The binder covers a surface of a bacterial DUF4258 domain-containing protein where strands bearing hydrophobic side chains lie between a helix and the C-terminal loop, with arginines and lysines scattered around them. The binder, a 94-residue miniprotein, lays its first two helices across this face.

Target sequence: MYCKRFQLYVHVTRHARERMTQRQISESVLSDLLESGELRYKDERRLWVAKHVSDRADNLLCVAVVLEDRLIVKTVMHHFCWEE

Starting binder: SELEELLTDLNWIAEEFFEMNIRREVRSKRPNVEKLVDRISGFIKDIAGDDAPVDREEVRGVVERLISLPSEREQIRYFVRRMKEIIRNIMEAQ

Backbone model:
Amino acid sequence: MYCKRFQLYVHVTRHARERMTQRQISESVLSDLLESGELRYKDERRLWVAKHVSDRADNLLCVAVVLEDRLIVKTVMHHFCWEE
Amino acid sequence: SELEELLTDLNWIAEEFFEMNIRREVRSKRPNVEKLVDRISGFIKDIAGDDAPVDREEVRGVVERLISLPSEREQIRYFVRRMKEIIRNIMEAQ
């Protein structure tokens, strides 16, 4: 899977993939999240990407990502909620 | 190991969760303990698995300690340490 936004191939860790399978999150949903989600950087390499995904009861998906030679998805969260 | 890599990642992931999801509530005049227990329990499940056996009384203890600490730096340090301990224990038992 290639992410145009960051111009990197995506690597989903075994941990993150297990969470995706458990939560029935497809690669197409992940790709859409990565391409269009809201970004919040910790630093130049580490960030969160989050998006409301219609038609899901757990309406906000968020991933913790590390940018290296690939875009590494470290975990997938669906209990995430931005504080107001 | 995969677990150790995850726990190393939790150093920043749990800190960021604190800052983005619970900081304002923890530092408020009258923190809503049950709301914090729910959010932190959800975080633990997000990492350890949706079926993870989260001990809500243990999480409540974490919340009570968080709101008693005098500074944000101490709260974050404590929170990160406790999240790593709890998640390690759950994942090692699986």

The structures are computed, and the effect of each change is inferred from those models rather than measured. The starting binder is the running best until a variant improves on it.

Within the binder, the Phe43Trp and Met91Gln changes decrease predicted affinity for the target. Phe43, in helix 2, rests against target Met77, whereas tryptophan only grazes Met77 and His79, perhaps because the larger ring fits poorly. In helix 4, Gln91 gives up a marginal contact with target His15.

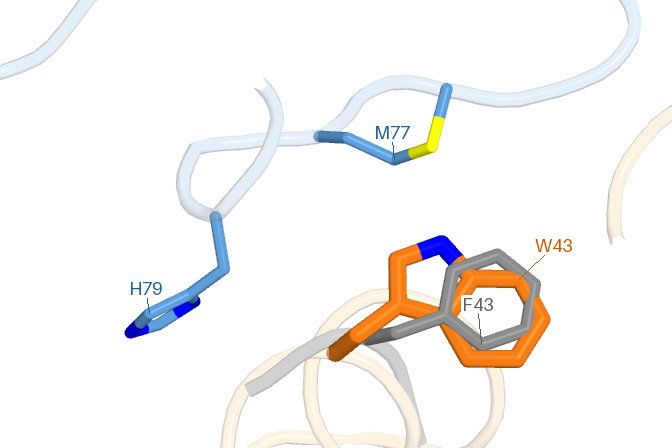
Phe43Trp beside target Met77 and His79, with the old side chain gray, the new one orange and target residues blue. The close-ups each come from a single predicted structure, whose polar contacts are dashed; the discussion ignores those that don't recur across predictions.

The Ile13Met and Asp46Ser variant is predicted to lose a great deal of affinity. In helix 1, Met13 meets target Trp48 and Ala64 just as isoleucine does. The likelier cause is in helix 2, where Asp46 forms a salt bridge with target Arg23 and hydrogen bonds to the backbone of His78 and His79. Serine makes none of these bonds.

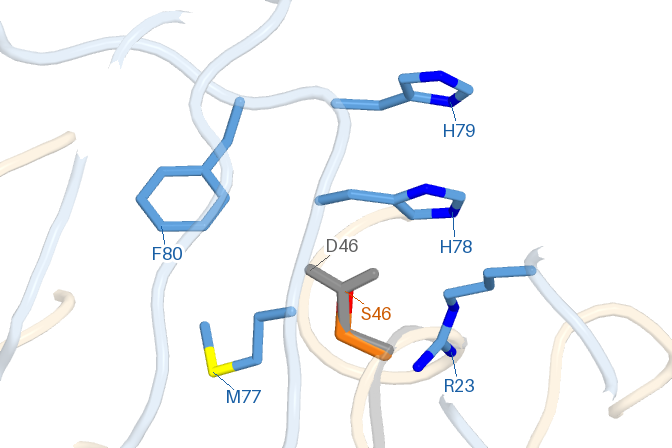
Asp46Ser with target Arg23 and Met77 through Phe80.

The binder is changed by Trp12Met and Asp46Leu, and what follows for predicted binding is severe impairment. Trp12, in helix 1, ordinarily lies against target Lys42, Arg46, Trp48 and Ala64, and leucine lacks the carboxylate of Asp46. This variant cannot be placed reliably on the target, so there are no new contacts to interpret.

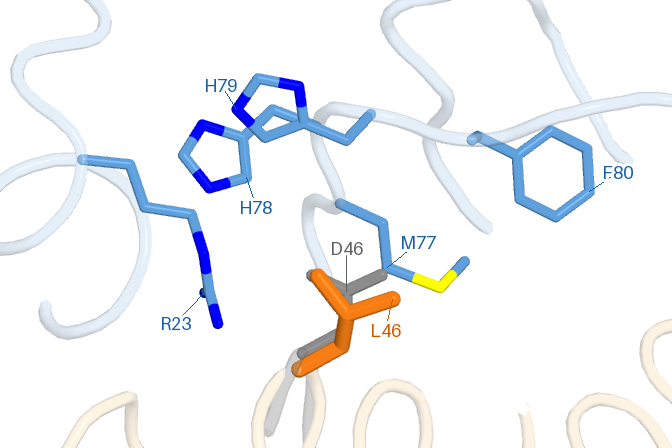
Asp46Leu with target Arg23 and Met77 through Phe80.

The Glu2Lys and Phe43Tyr variant, set against the running best, is modelled as a far weaker binder. Tyr43 keeps the contact with target Met77. Lys2, at the start of helix 1, brings a positive charge close to target Arg14, so repulsion is a plausible contributor.

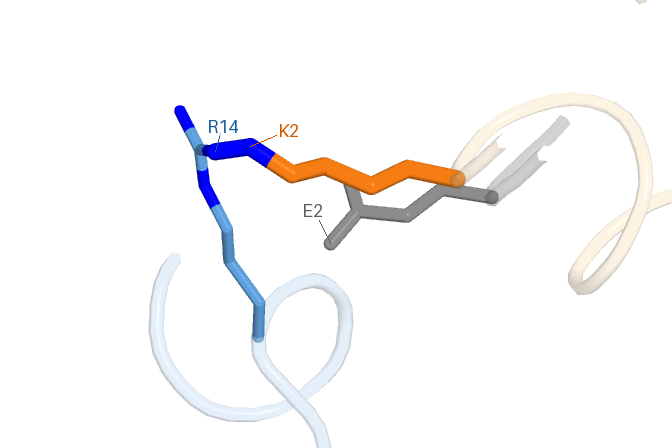
Glu2Lys beside target Arg14.

The way I read the prediction, Glu2Ser with Asp9Gln is a large loss for binding. Ser2 lets go of target Arg14, and Gln9 still touches target Lys74 but without the salt bridge. Binder Glu5 pairs with that lysine instead, apparently too little compensation for removing two acids from helix 1.

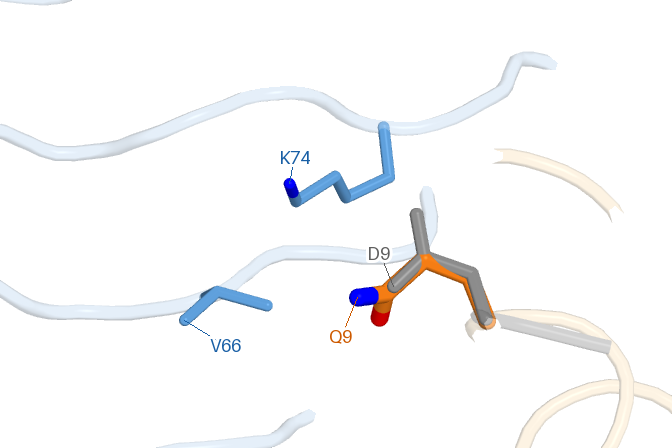
Asp9Gln with target Val66 and Lys74.

The Asp46Tyr and Ala48Gln changes sharply decrease the binder's computed affinity. Tyrosine lies against target Met77 and Phe80 and still hydrogen bonds to the loop backbone, but it loses the bonds to target Arg23, which suggests that the charge matters. Binder position 48 only skims target Arg19 with either side chain.

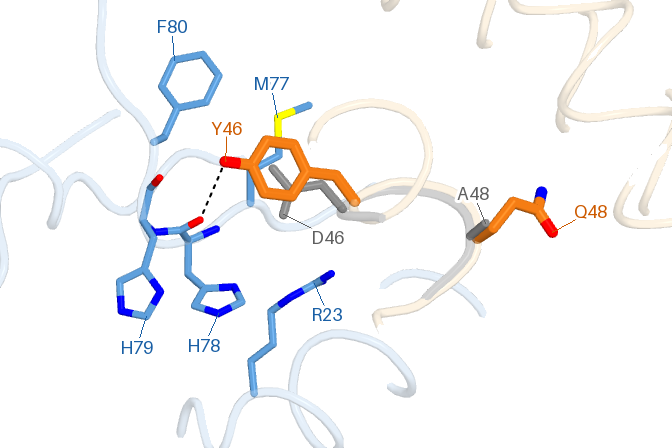
Asp46Tyr and Ala48Gln with target Arg23 and Met77 through Phe80.

The Glu2Asp and Asp9Leu variant loses affinity in the model. Asp2 gains a salt bridge to target Arg14, while Leu9 lies against target Lys74 and Thr75 with no charge to offer the lysine. The lost ion pair may outweigh the new one.

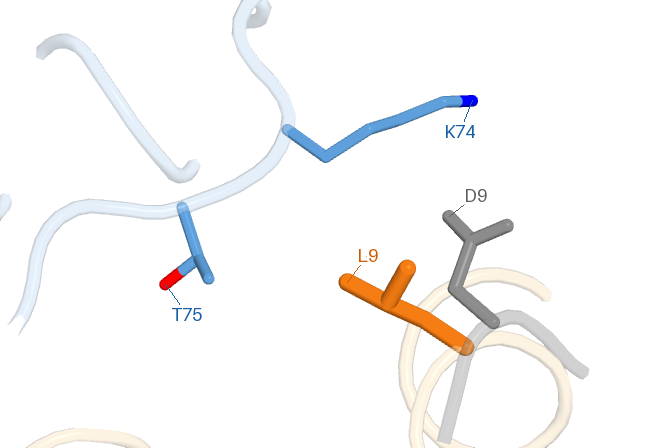
Asp9Leu with target Lys74 and Thr75.

The binder is changed by Glu2Asp and Gly42Leu, and the predicted result is enhanced binding. Asp2 again pairs with target Arg14, this time with binder Asp9 intact. In helix 2, Leu42 trades glycine's backbone hydrogen bond to target His79 for side-chain packing, and leucine also generally suits a helix better. Elsewhere, binder Glu5 reaches target Lys74 and binder Phe17 meets target Phe80. Neither change can be credited alone, and both carry forward in the new running best.

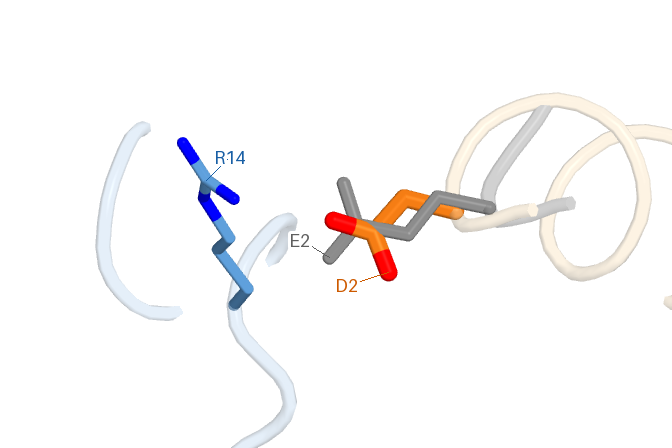
Glu2Asp beside target Arg14.

Set against this running best, the Asp46Ser and Ile47Asn variant is expected to bind far more weakly. Serine again forfeits the salt bridge to target Arg23 and the hydrogen bonds to the loop. Next door, Ile47 sits against target Thr75 and bonds through its backbone to target His15, while the polar asparagine hardly reaches either.

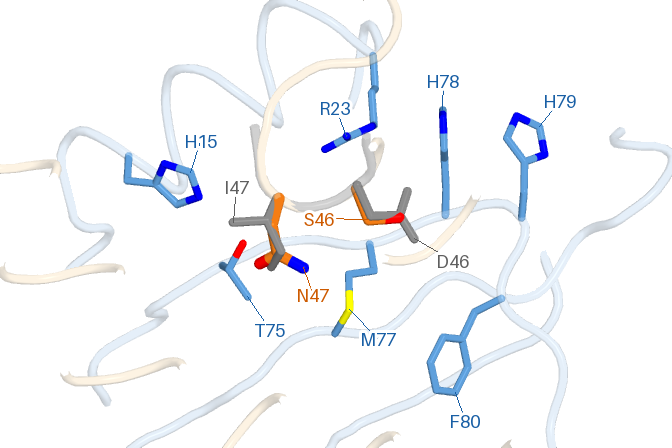
Asp46Ser and Ile47Asn with target His15, Arg23, Thr75 and Met77 through Phe80.

As I see it, Arg39Lys with Lys45Glu is a non-event for predicted binding, and neither is kept. Both lie in helix 2. Position 39 only brushes target Glu83, and position 45 bonds to target Arg23 through its backbone, which may be why a charge reversal is tolerated.

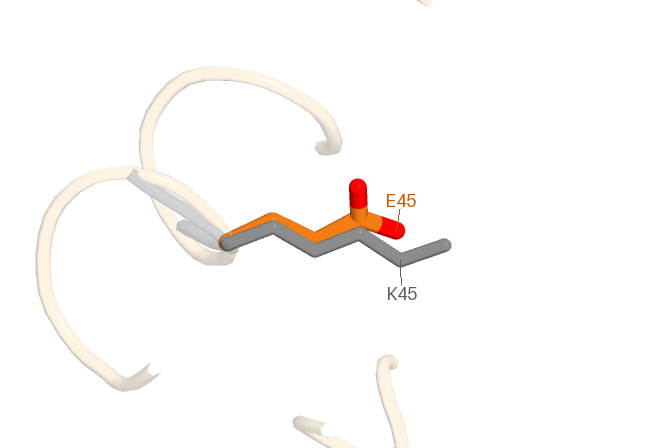
Lys45Glu, with no target residue near enough to draw.

Within the binder, Phe17Ala and Asp50Pro lower the expected affinity. Alanine largely withdraws from target Phe80. Asp50, in the loop after helix 2, makes a salt bridge to target Arg23 and hydrogen bonds to Gln22 and His78, whereas proline merely leans on Gln22. Either loss could account for the decline.

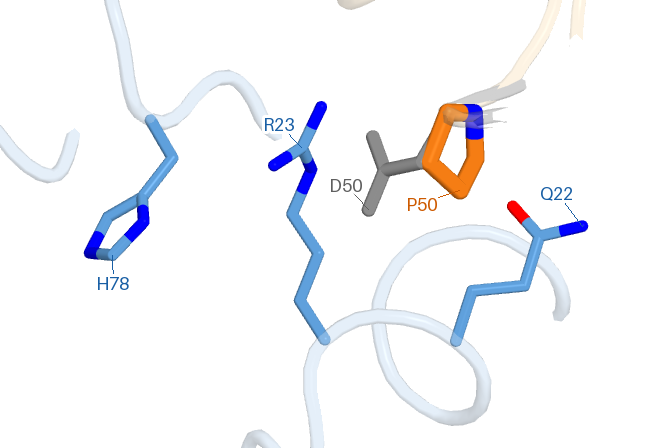
Asp50Pro with target Gln22, Arg23 and His78.

The Glu5Gln and Glu15Trp variant keeps roughly the same predicted affinity and is not carried forward. Helix 1 loses salt bridges to target Lys74 and Lys42, respectively. They may be dispensable because binder Asp9 and Glu16 engage the same lysines.

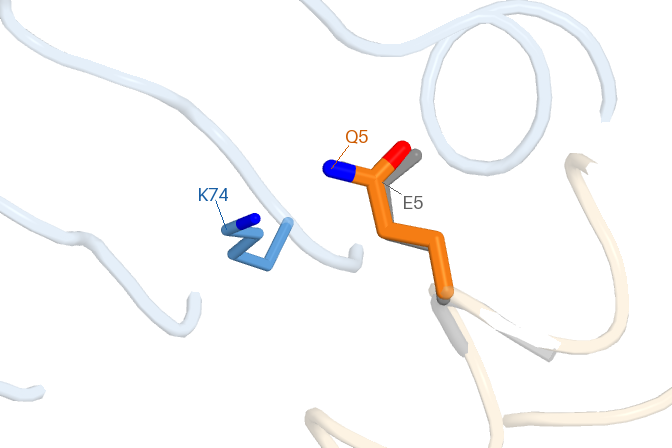
Glu5Gln beside target Lys74.

The binder is changed by Arg23Gly and Asp46Ala, and modelled binding is impaired. The binder's own position 23, in helix 1, scarcely contacts target Glu83 before or after. Ala46 touches target Met77 and Phe80 but cannot supply the salt bridge or the loop hydrogen bonds. The contacts do not clearly explain why this costs less than the other variants that replace Asp46.

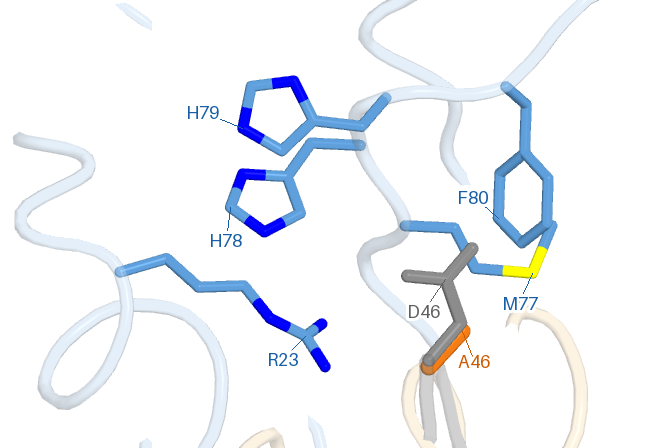
Asp46Ala with target Arg23 and Met77 through Phe80.

The Asp9Pro and Arg23Pro variant, compared with the running best, is predicted to be a much weaker binder. Target Lys74 loses its salt bridges to both binder positions 9 and 5, and Pro23 makes no lasting contact. Two prolines probably also strain helix 1, since proline cannot donate a backbone hydrogen bond.

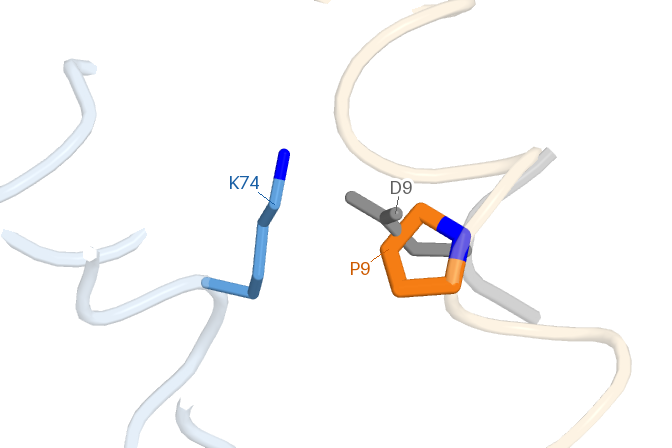
Asp9Pro beside target Lys74.

To my eye, Arg39Tyr with Ile47Ser is a heavy loss for computed binding. Tyr39 remains peripheral, just grazing target Cys81. Ser47 loses both the packing against target Thr75 and the backbone bond to His15, much as asparagine does, so a small polar residue seems ill suited here.

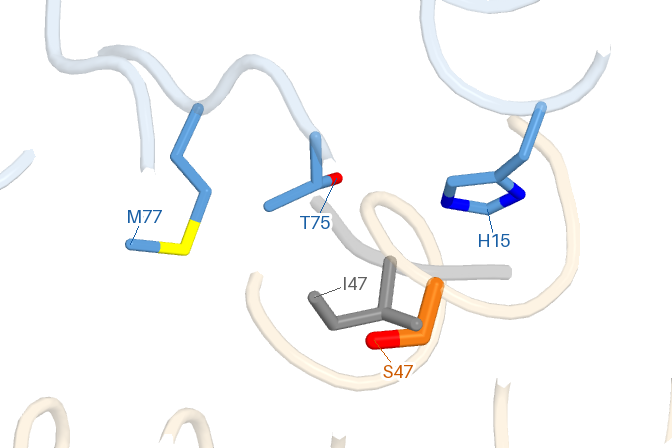
Ile47Ser with target His15, Thr75 and Met77.

The Glu16Ser and Phe17Trp changes increase the binder's predicted affinity. Ser16 keeps a hydrogen bond to target Trp48 and gives up the salt bridge to Lys42, which binder Glu19 takes over. Trp17 spans target Trp48 and Phe80, where phenylalanine reaches only Phe80. The small serine may leave room for the larger ring, though neither change is tested alone. Both join the running best.

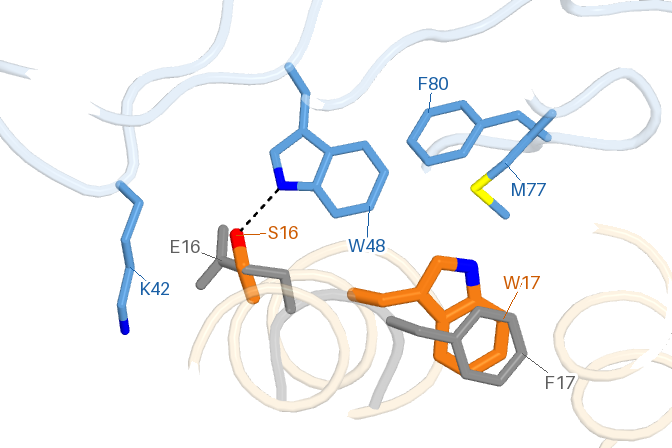
Glu16Ser and Phe17Trp with target Lys42, Trp48, Met77 and Phe80.

The Asn21Tyr and Ile47Met variant loses much of its modelled affinity. Locally, little explains it: Tyr21, in helix 1, adds contacts with target Cys81, and Met47 keeps target Thr75 while adding Met77. However, binder Trp17 comes away from both target Trp48 and Phe80, so the new side chains may disturb that aromatic cluster.

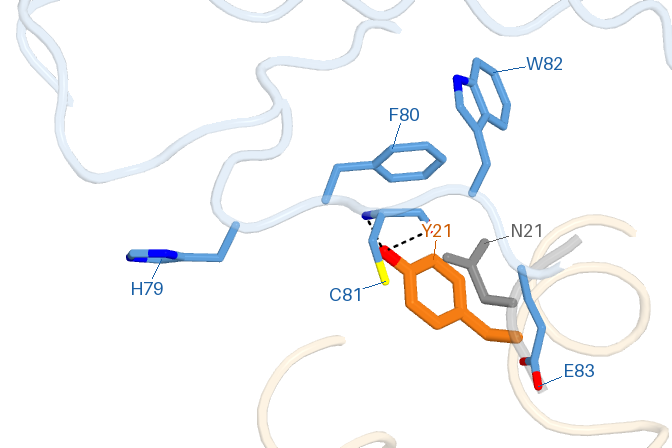
Asn21Tyr with target His79 through Glu83.

The binder is changed by Asp2Gln and Trp12Gln, and a steep fall in predicted binding follows. Gln2 replaces the salt bridge to target Arg14 with hydrogen bonds to Arg14 and Glu18. Trp12 covers target Lys42, Arg46 and Ala64 through Val66, of which glutamine retains only Arg46. Lost charge and lost hydrophobic cover may both contribute.

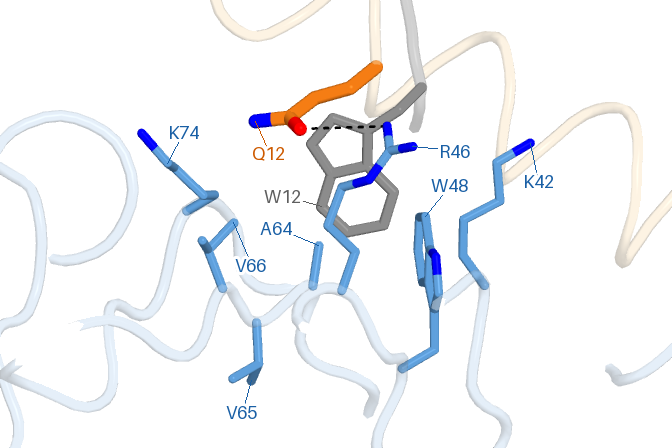
Trp12Gln with target Lys42, Arg46, Trp48, Ala64 through Val66 and Lys74.

The best design overall carries Glu2Asp, Glu16Ser, Phe17Trp and Gly42Leu. Its interface is confidently modelled, and it is predicted to bind far better than the start.

Final binder: SDLEELLTDLNWIAESWFEMNIRREVRSKRPNVEKLVDRISLFIKDIAGDDAPVDREEVRGVVERLISLPSEREQIRYFVRRMKEIIRNIMEAQ

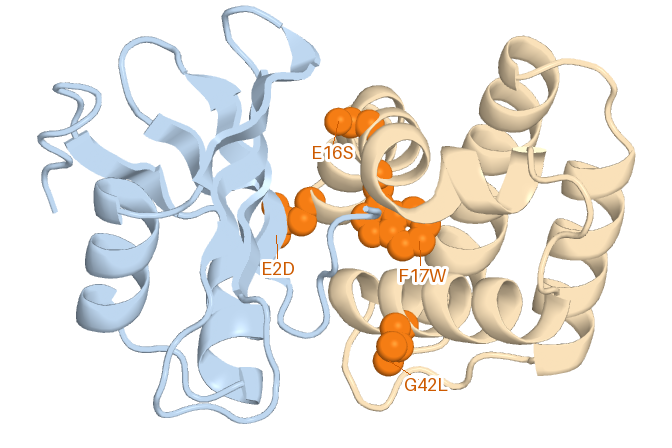
The final complex, with the target pale blue, the binder pale orange and side chains that differ from the start as orange spheres.

Because the changes come in pairs, preferences at single positions are inferences. The predictions favor acids facing the target's basic residues: binder Asp2 for Arg14, Asp9 for Lys74, and Asp46 and Asp50 for Arg23, with Asp46 also holding the backbone of the target's loop. Between these anchors they favor hydrophobic cover, with binder Trp12 over the strands, Phe43 on Met77 and Ile47 on Thr75. They also favor binder Leu42 on target His79, together with Asp2, and a small Ser16 beside a Trp17 that spans target Trp48 and Phe80.

Binder positions 5, 15, 39 and 45 appear tolerant of the replacements tried. The predictions argue against removing the anchoring acids, placing a positive charge near target Arg14, putting prolines in helix 1, replacing Trp12 or Ile47 with polar residues, and adding local contacts at the expense of the aromatic packing around Trp17.